# Designing a minibinder for guanosine-3',5'-bis(diphosphate) 3'-pyrophosphohydrolase

A surface that mixes aromatic rings, exposed backbone and charged side chains poses a chemical problem: a binder must cover the nonpolar groups while replacing the hydrogen bonds that polar groups give up with water. This site on guanosine-3',5'-bis(diphosphate) 3'-pyrophosphohydrolase, from Pseudomonadota, is such a surface.

Target sequence: MATAKLAEQLAIERHYGQFDKAGEPYIKHPERVANAVNTPEEKMAAWMHDLIEDTDTTADELLKLGFPVTVVDAILSLTKRPGESRVSAAHRTAANRIGVAVKLADVADNMNLDRLPQVTEKDLARLEEYKQVKLILEDAKVNRWNNFQ

Starting binder: GDERVNEADLSDEERKEYRRKRDEAIRKRLSKVLDRPFEDGLDEFLDSLSDDEYFELMHKVVLGR

Predicted structure:
Amino acid sequence: MATAKLAEQLAIERHYGQFDKAGEPYIKHPERVANAVNTPEEKMAAWMHDLIEDTDTTADELLKLGFPVTVVDAILSLTKRPGESRVSAAHRTAANRIGVAVKLADVADNMNLDRLPQVTEKDLARLEEYKQVKLILEDAKVNRWNNFQ
Amino acid sequence: GDERVNEADLSDEERKEYRRKRDEAIRKRLSKVLDRPFEDGLDEFLDSLSDDEYFELMHKVVLGR
Repeated sequence: MATAKLAEQLAIERHYGQFDKAGEPYIKHPERVANAVNTPEEKMAAWMHDLIEDTDTTADELLKLGFPVTVVDAILSLTKRPGESRVSAAHRTAANRIGVAVKLADVADNMNLDRLPQVTEKDLARLEEYKQVKLILEDAKVNRWNNFQ
Repeated sequence: GDERVNEADLSDEERKEYRRKRDEAIRKRLSKVLDRPFEDGLDEFLDSLSDDEYFELMHKVVLGR
């Protein structure tokens, strides 16, 4: 059975050599998201939430490594499809309890513009889209996944 | 995601500069963790490590702890 520690190790390996636009190692983003969620499965999904989108990692590989189907399904719900808007992807994520928890943490991290050396019009437009995503996911948290967590 | 630098979106000159800065940052962090100047071949050094040594070192180097 794979663990949150294995998820962390895999994410560090697969994001190796990737950097963010502020010049910091990209892995710091999954780390912050993982620290903002609570359960072991949420932390696994948080550490790995960009692996399918941003590396050559596949869902089949994650299953073969022993990650639970619940975690792999959450990662798939967090992986944007080609041509899919953030809003459309958010509605798909909203159908996955772990996905909602991870995506809310992900959105909160992405909405923190203080780490950027300069805030552009593209950054402000992205912020507005993230506000829409946050509303969709908060609605799902309260009305679909409330208090039975 | 959105904040990650995607090398496919860079010009040849931008990619060269990005890779130079990346290598500089990695070597600087390695020098701090190893408490010595790092002048080794990076790929050869990393390939020489056991799996446990590699993950422990990379955790310190990329997460800064």

All structures and outcomes here are computed, with no laboratory measurement. The 65-residue binder lays its N-terminal loop along target F19 and K21, its first helix against target Y16 and F19, and its third helix across target I12 and I27. Each variant is made from the best design so far and replaces it only if predicted to be better.

## R22→K + L42→Y

Binder R22, in helix 1, rests against target G17 and F19, while L42, in helix 2, grazes target Y16. With both changed, predicted affinity decreases relative to the start. No reliable bound structure emerges, and neither change can be singled out.

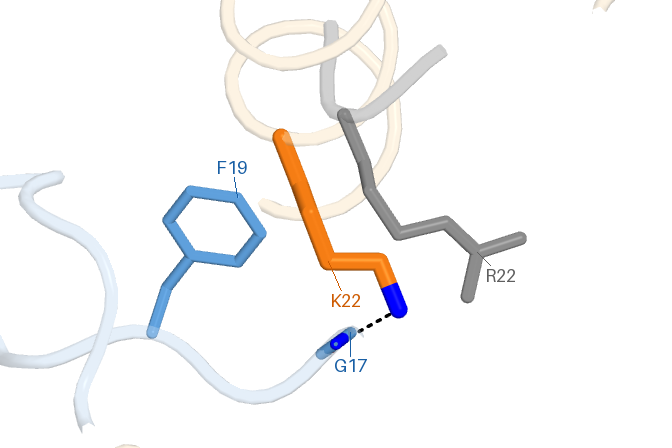
R22→K beside target G17 and F19, with the old side chain gray, the new one orange and target residues blue. Here and below, any dashes link polar atoms that lie close in one sampled model; a bond that most other predictions lack is treated as absent in the text.

## R4→I + Y18→L

Binder loop residue R4 lies against target Q18 and Y26 and forms a salt bridge with D54. Binder Y18, in helix 1, touches target F19 and hydrogen-bonds to the G17 and F19 backbone. What follows from replacing both is a predicted impairment of binding. The new contacts are uncertain, but neither aliphatic side chain can supply those polar bonds.

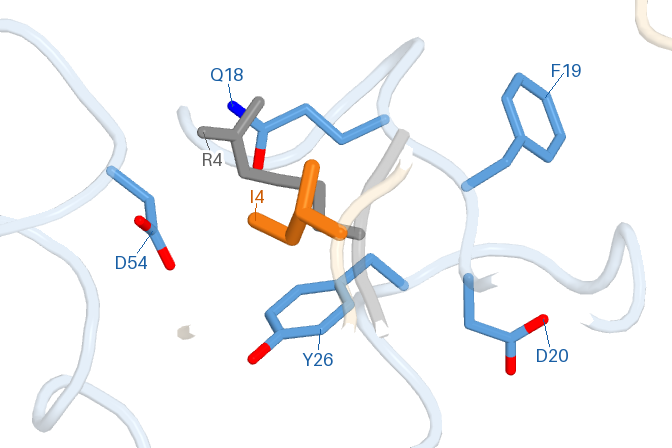
R4→I near target Q18, Y26 and D54.

## E3→D + M58→R

Binder E3 pairs its backbone with that of target K21, close to the similarly charged D20. Binder M58, in helix 3, contacts target Y16. This pair is a predicted loser for binding. The complex is poorly defined, though placing a charge at a packing position may be costly.

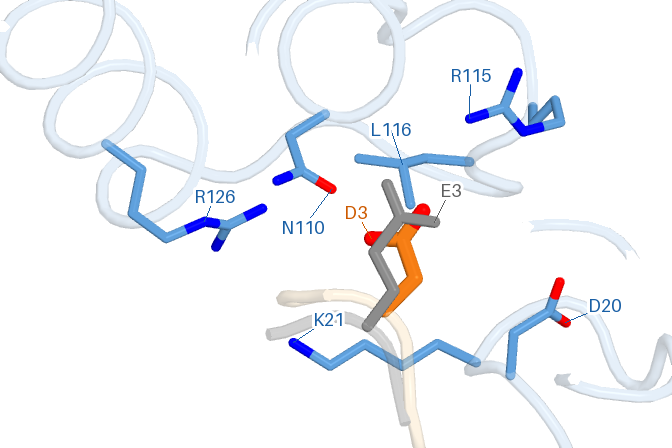
E3→D near target D20, K21 and R126.

## R4→I + F55→G

Binder R4 pairs with target D54, and F55, in helix 3, leans on target Q9. The variant's computed affinity falls below that of the start. No dependable geometry results; the missing charge, the missing ring and glycine's tendency to loosen helices could each contribute.

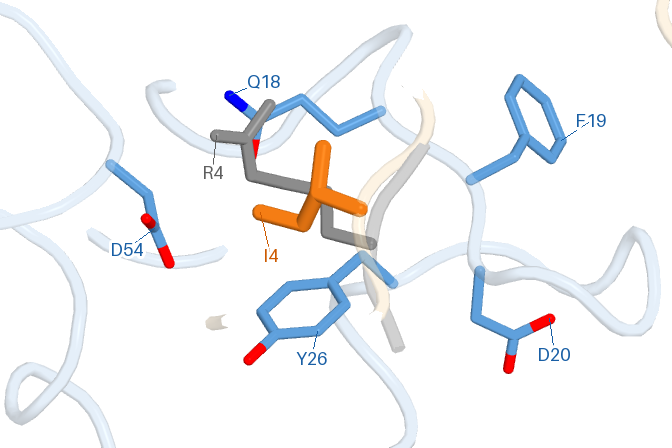
R4→I with target Q18, F19, Y26 and D54.

## V5→M

Binder V5 shares a backbone hydrogen bond with target F19 and nestles against K21. Methionine here impairs modelled binding. Its placement is unresolved, but a compact, β-branched valine may better hold the loop in shape for backbone pairing.

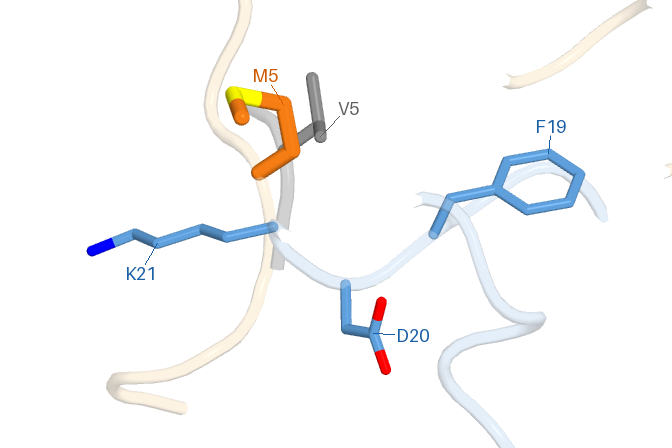
V5→M beside target F19, D20 and K21.

## Y18→Q

Binder Y18 both touches target F19 and bonds to the neighbouring backbone. Glutamine comes out behind in predicted binding, with no convincing bound arrangement. It can form hydrogen bonds, but probably lacks the necessary reach and flat surface.

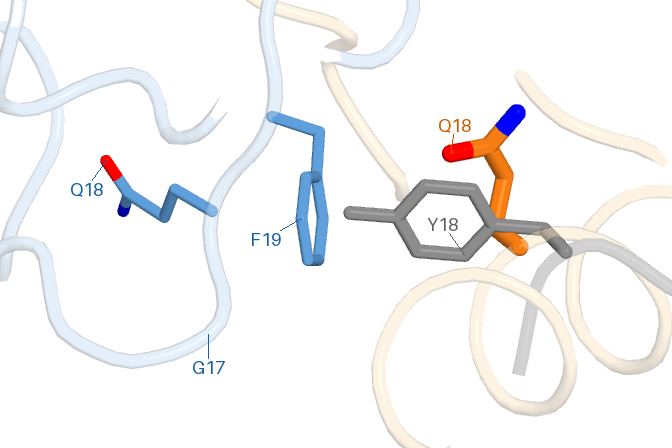
Y18→Q beside target G17, Q18 and F19.

## D2→E + R22→E

Binder D2 forms a salt bridge with target R86, hydrogen-bonds to K21 and Y130, and touches R126. Binder R22 covers target G17 and F19. Expected affinity decreases in this variant. Without a trustworthy structure, the effect of the longer acid cannot be separated from that of the charge reversal.

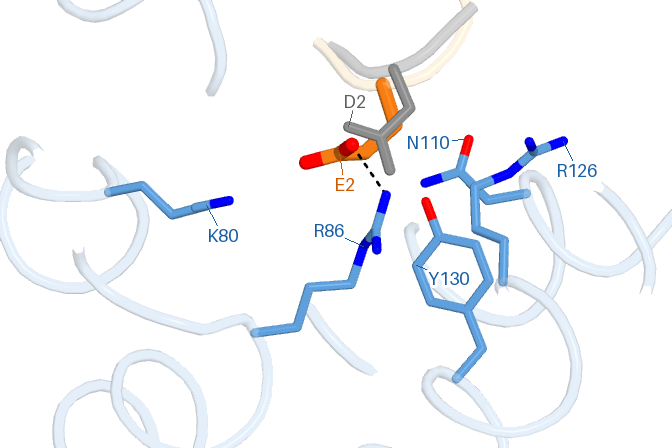
D2→E near target R86, R126 and Y130.

## E3→D + L63→F

Binder E3 sits near target D20, and L63, in helix 3, meets target I27, K28 and E31. The changes have no net effect on predicted binding, so the start is retained. Binder D3 keeps the backbone bond to target K21 without the close like-charge contact, and F63 additionally reaches target I12 and W47. More contact need not bring a benefit. The apparent tolerance of D3 also points toward M58→R as the earlier liability.

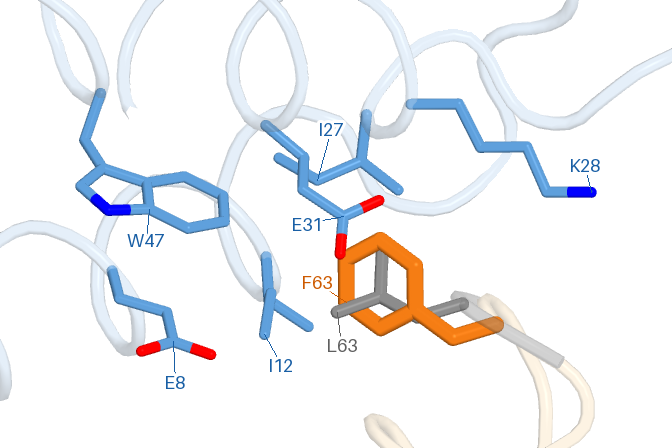
L63→F among target I12, I27, K28, E31 and W47.

## Y18→H

Another ring replaces binder Y18 beside target G17 and F19. Histidine counts as a loss for predicted binding and yields no reliable complex. Aromatic character alone seems insufficient, perhaps because the smaller ring cannot place a polar group as far out as tyrosine's hydroxyl.

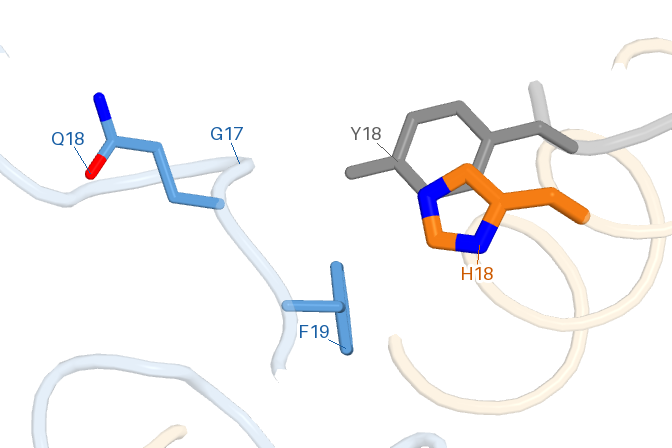
Y18→H beside target G17, Q18 and F19.

## E3→F + F55→Y

Binder E3 lies by target D20 and K21, and F55 touches target Q9. Predicted affinity increases, and this variant becomes the best design so far.

Binder F3 keeps the backbone bond and settles against target N110, N112, L113, R115 and L116. Binder Y55 contacts target K5, Q9 and I12 and hydrogen-bonds to E8. The binder's loop also adjusts: G1 gains a bond to target H29, while D2 trades its backbone bond with target K21 for one with N110 and presses against Y130. Either the added packing or the new hydroxyl could explain the gain.

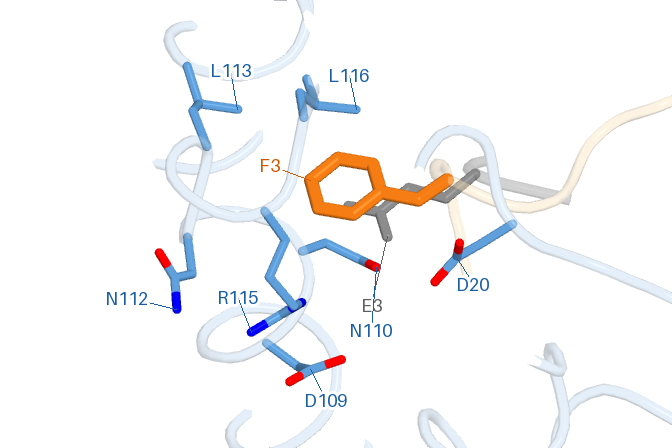
E3→F near target N110, N112, L113, R115 and L116.

## R4→K + Y18→D

Binder R4 pairs with target D54, while Y18 touches target F19 and bonds to its backbone. The predicted consequence is severely impaired binding, with no well-defined complex. Lysine keeps the charge but lacks arginine's flat guanidinium group, and aspartate offers neither ring nor reach, so both may contribute.

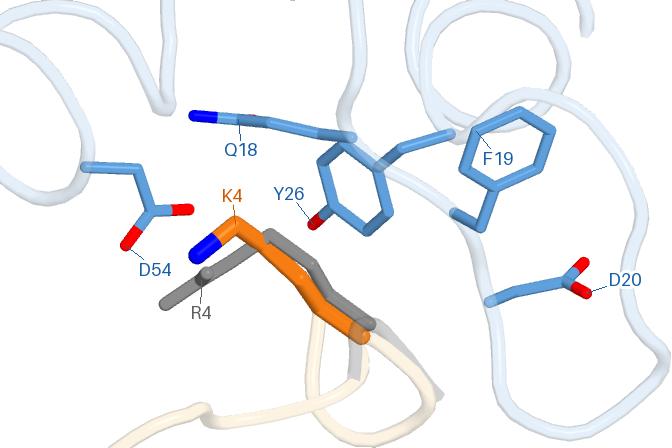
R4→K near target Q18, Y26 and D54.

## Y18→L + Y55→W

Binder Y18 engages target F19, and Y55 bonds to target E8 amid K5, Q9 and I12. This combination loses heavily in computed binding. The new contacts cannot be assigned, but both hydroxyls disappear, and tryptophan may crowd the target helix.

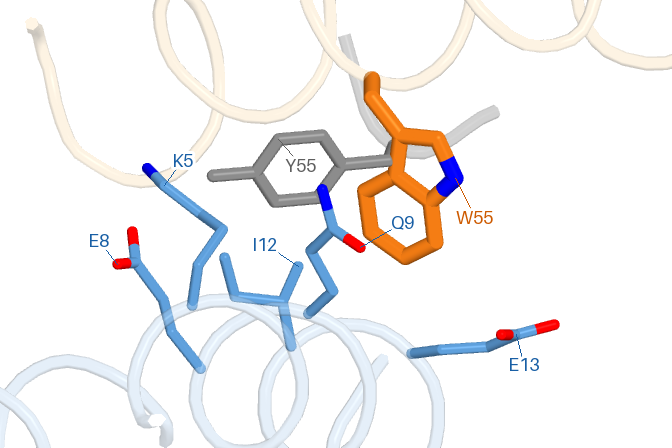
Y55→W near target K5, E8, Q9 and I12.

## R4→W

Binder R4, against target Q18, Y26 and D54, now changes alone. Modelled affinity drops far below that of the best design so far. No credible placement emerges; tryptophan cannot form the salt bridge, and its rigid bulk may fit poorly.

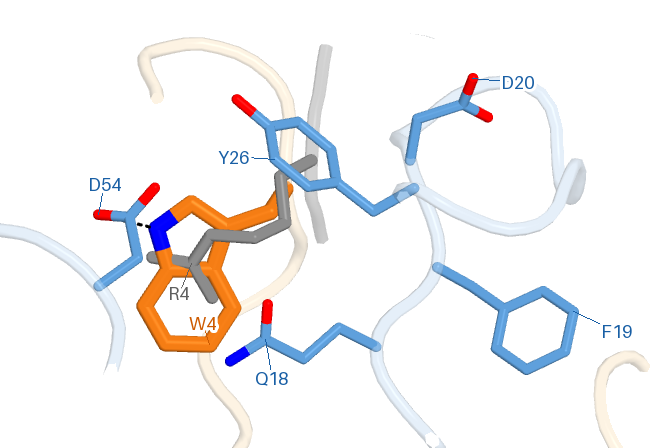
R4→W near target Q18, Y26 and D54.

## R65→H

The binder's last residue, R65, forms a salt bridge with target E31. What follows from histidine is a predicted enhancement of binding, and the change is carried forward. Binder H65 hydrogen-bonds to the same glutamate. The contacts do not explain the gain, although a shorter side chain may cost less to immobilize.

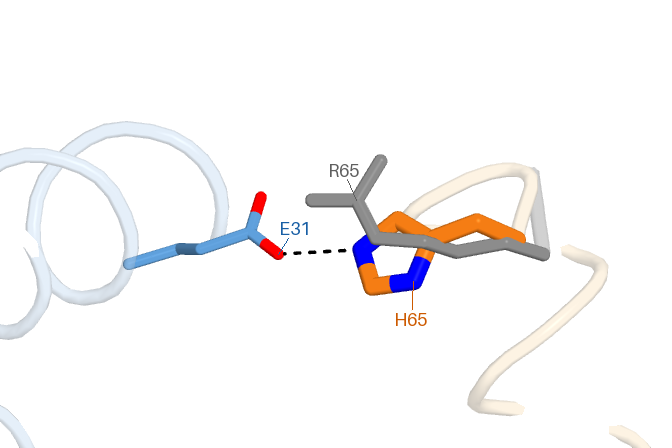
R65→H beside target E31.

## F3→E

Binder F3, lying against the target stretch from N110 to L116, returns to glutamate. The reversal is neutral for predicted binding and is not adopted. Binder E3 keeps the backbone bond and forms a salt bridge with target R126, while D2 loses its own bridge to R126, its bond to target N110 and its packing against Y130. The new ion pair may compensate, or Y55 may have supplied most of the earlier gain.

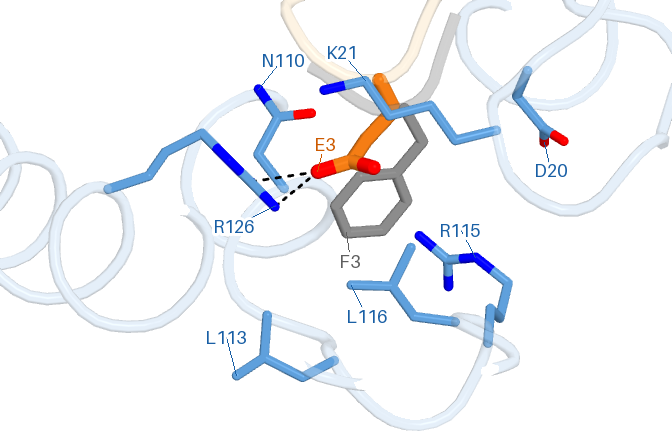
F3→E near target K21, N110, L116 and R126.

## F3→E + A25→E

The same reversal accompanies a change at binder A25, which touches target F19 from helix 1. Computed affinity rises above that of the best design so far, and both changes are kept. Binder E3 retains only its backbone bond to target K21, E25 still touches target F19, and D2 again loses its bond to target N110 and its packing against Y130. Since F3→E alone is neutral, A25→E is the likely source of the gain, though the contacts do not show why.

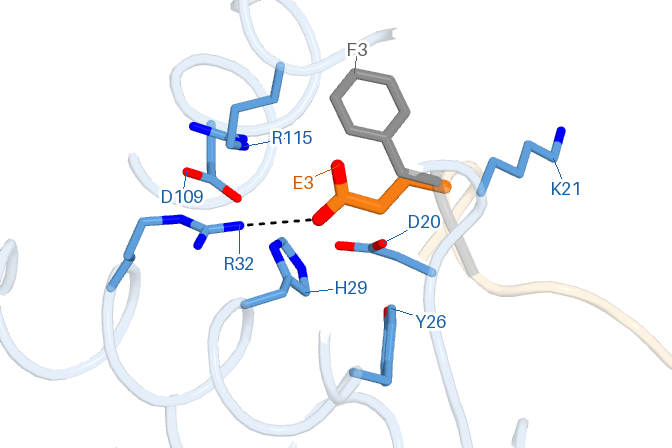
F3→E near target D20, K21, R32 and R115.

## R4→L

Binder R4 still combines contact with target Q18, Y26 and D54 with a salt bridge to D54. Leucine brings a predicted impairment of binding. It touches the same residues but forms no ion pair, which suggests that packing alone is insufficient here.

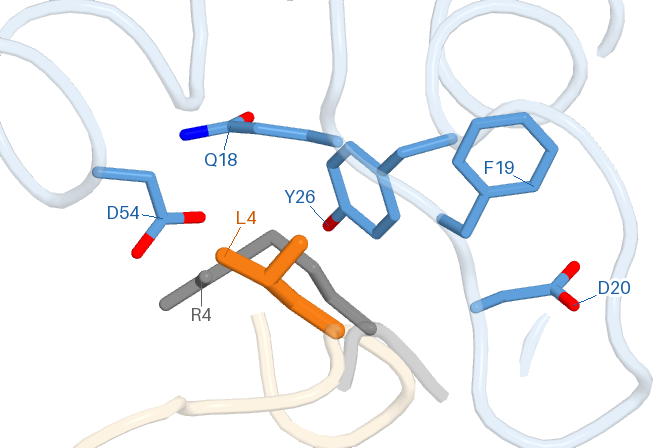
R4→L near target Q18, Y26 and D54.

## Y18→L + L42→Y

Binder Y18 bonds to the backbone of target G17 and F19, and L42 just brushes target Y16. The pair is a heavy loser in predicted binding and leaves the complex unresolved. Removing Y18 is a plausible cause, given the single changes there, but L42→Y is never tested alone.

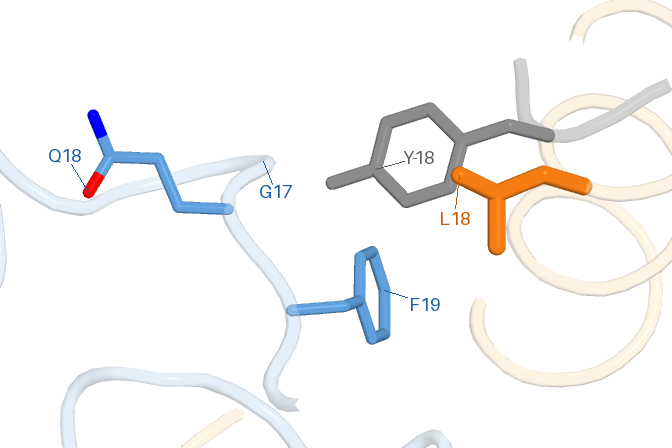
Y18→L beside target G17, Q18 and F19.

## D2→T

Binder D2 pairs with target R86 and hydrogen-bonds to K21 and Y130. With threonine, predicted affinity roughly matches that of the best design so far, so aspartate stays. Binder T2 instead touches target Y26 and H29 and bonds to R32, D109, N110 and R115. Binder G1 gains backbone bonds to target N110 and N112, and E3 leans on target K21. The loop's tip appears to find a different, comparably favorable arrangement.

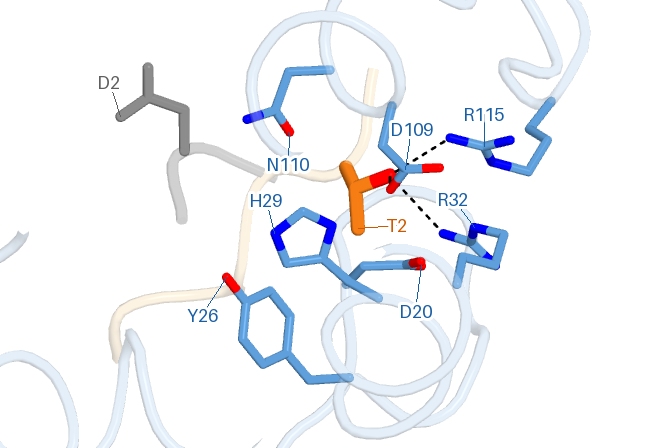
D2→T near target H29, R32, D109 and R115, with the old binder laid onto the new pose.

## The resulting design

The best design overall comes from the F3→E + A25→E variant. It differs from the start by A25→E + F55→Y + R65→H, has a confidently modelled interface and is predicted to bind far better.

Final sequence: GDERVNEADLSDEERKEYRRKRDEEIRKRLSKVLDRPFEDGLDEFLDSLSDDEYYELMHKVVLGH

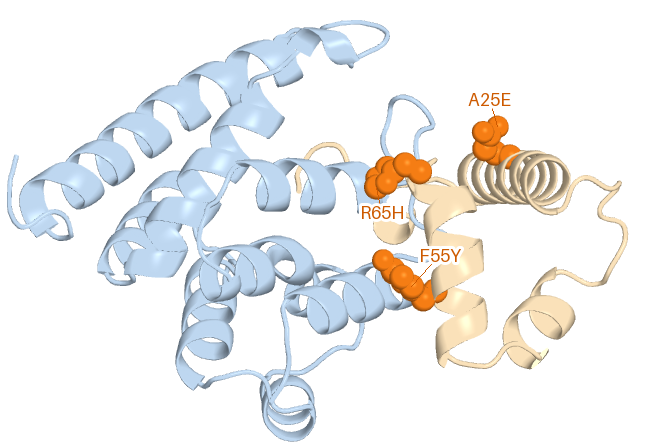
The whole final complex, with the target pale blue, the binder pale orange and side chains that differ from the start as orange spheres.

## What this target wants from a binder

The predictions favor two anchors that combine packing with polar bonding: arginine at binder position 4, paired with target D54, and tyrosine at binder position 18, against target G17 and F19. They also favor a loop whose backbone pairs with target F19 and K21, with compact valine at binder position 5. Binder positions 2 and 3 are more permissive, accepting aspartate or threonine and glutamate or phenylalanine, respectively.

Elsewhere on the binder, the predictions favor histidine at 65 beside target E31 and, on less direct evidence, glutamate at 25 beside target F19 and tyrosine at 55 bonding to target E8. Nonpolar side chains at binder positions 58, 62 and 63 cover target Y16, P25 and I27.

The clearest changes to avoid are uncharged replacements for R4, smaller replacements for Y18 and methionine in place of V5. Replacing binder R22 or L42, or introducing G55, W55 or R58, is also suspect, although those predicted losses all involve a second change.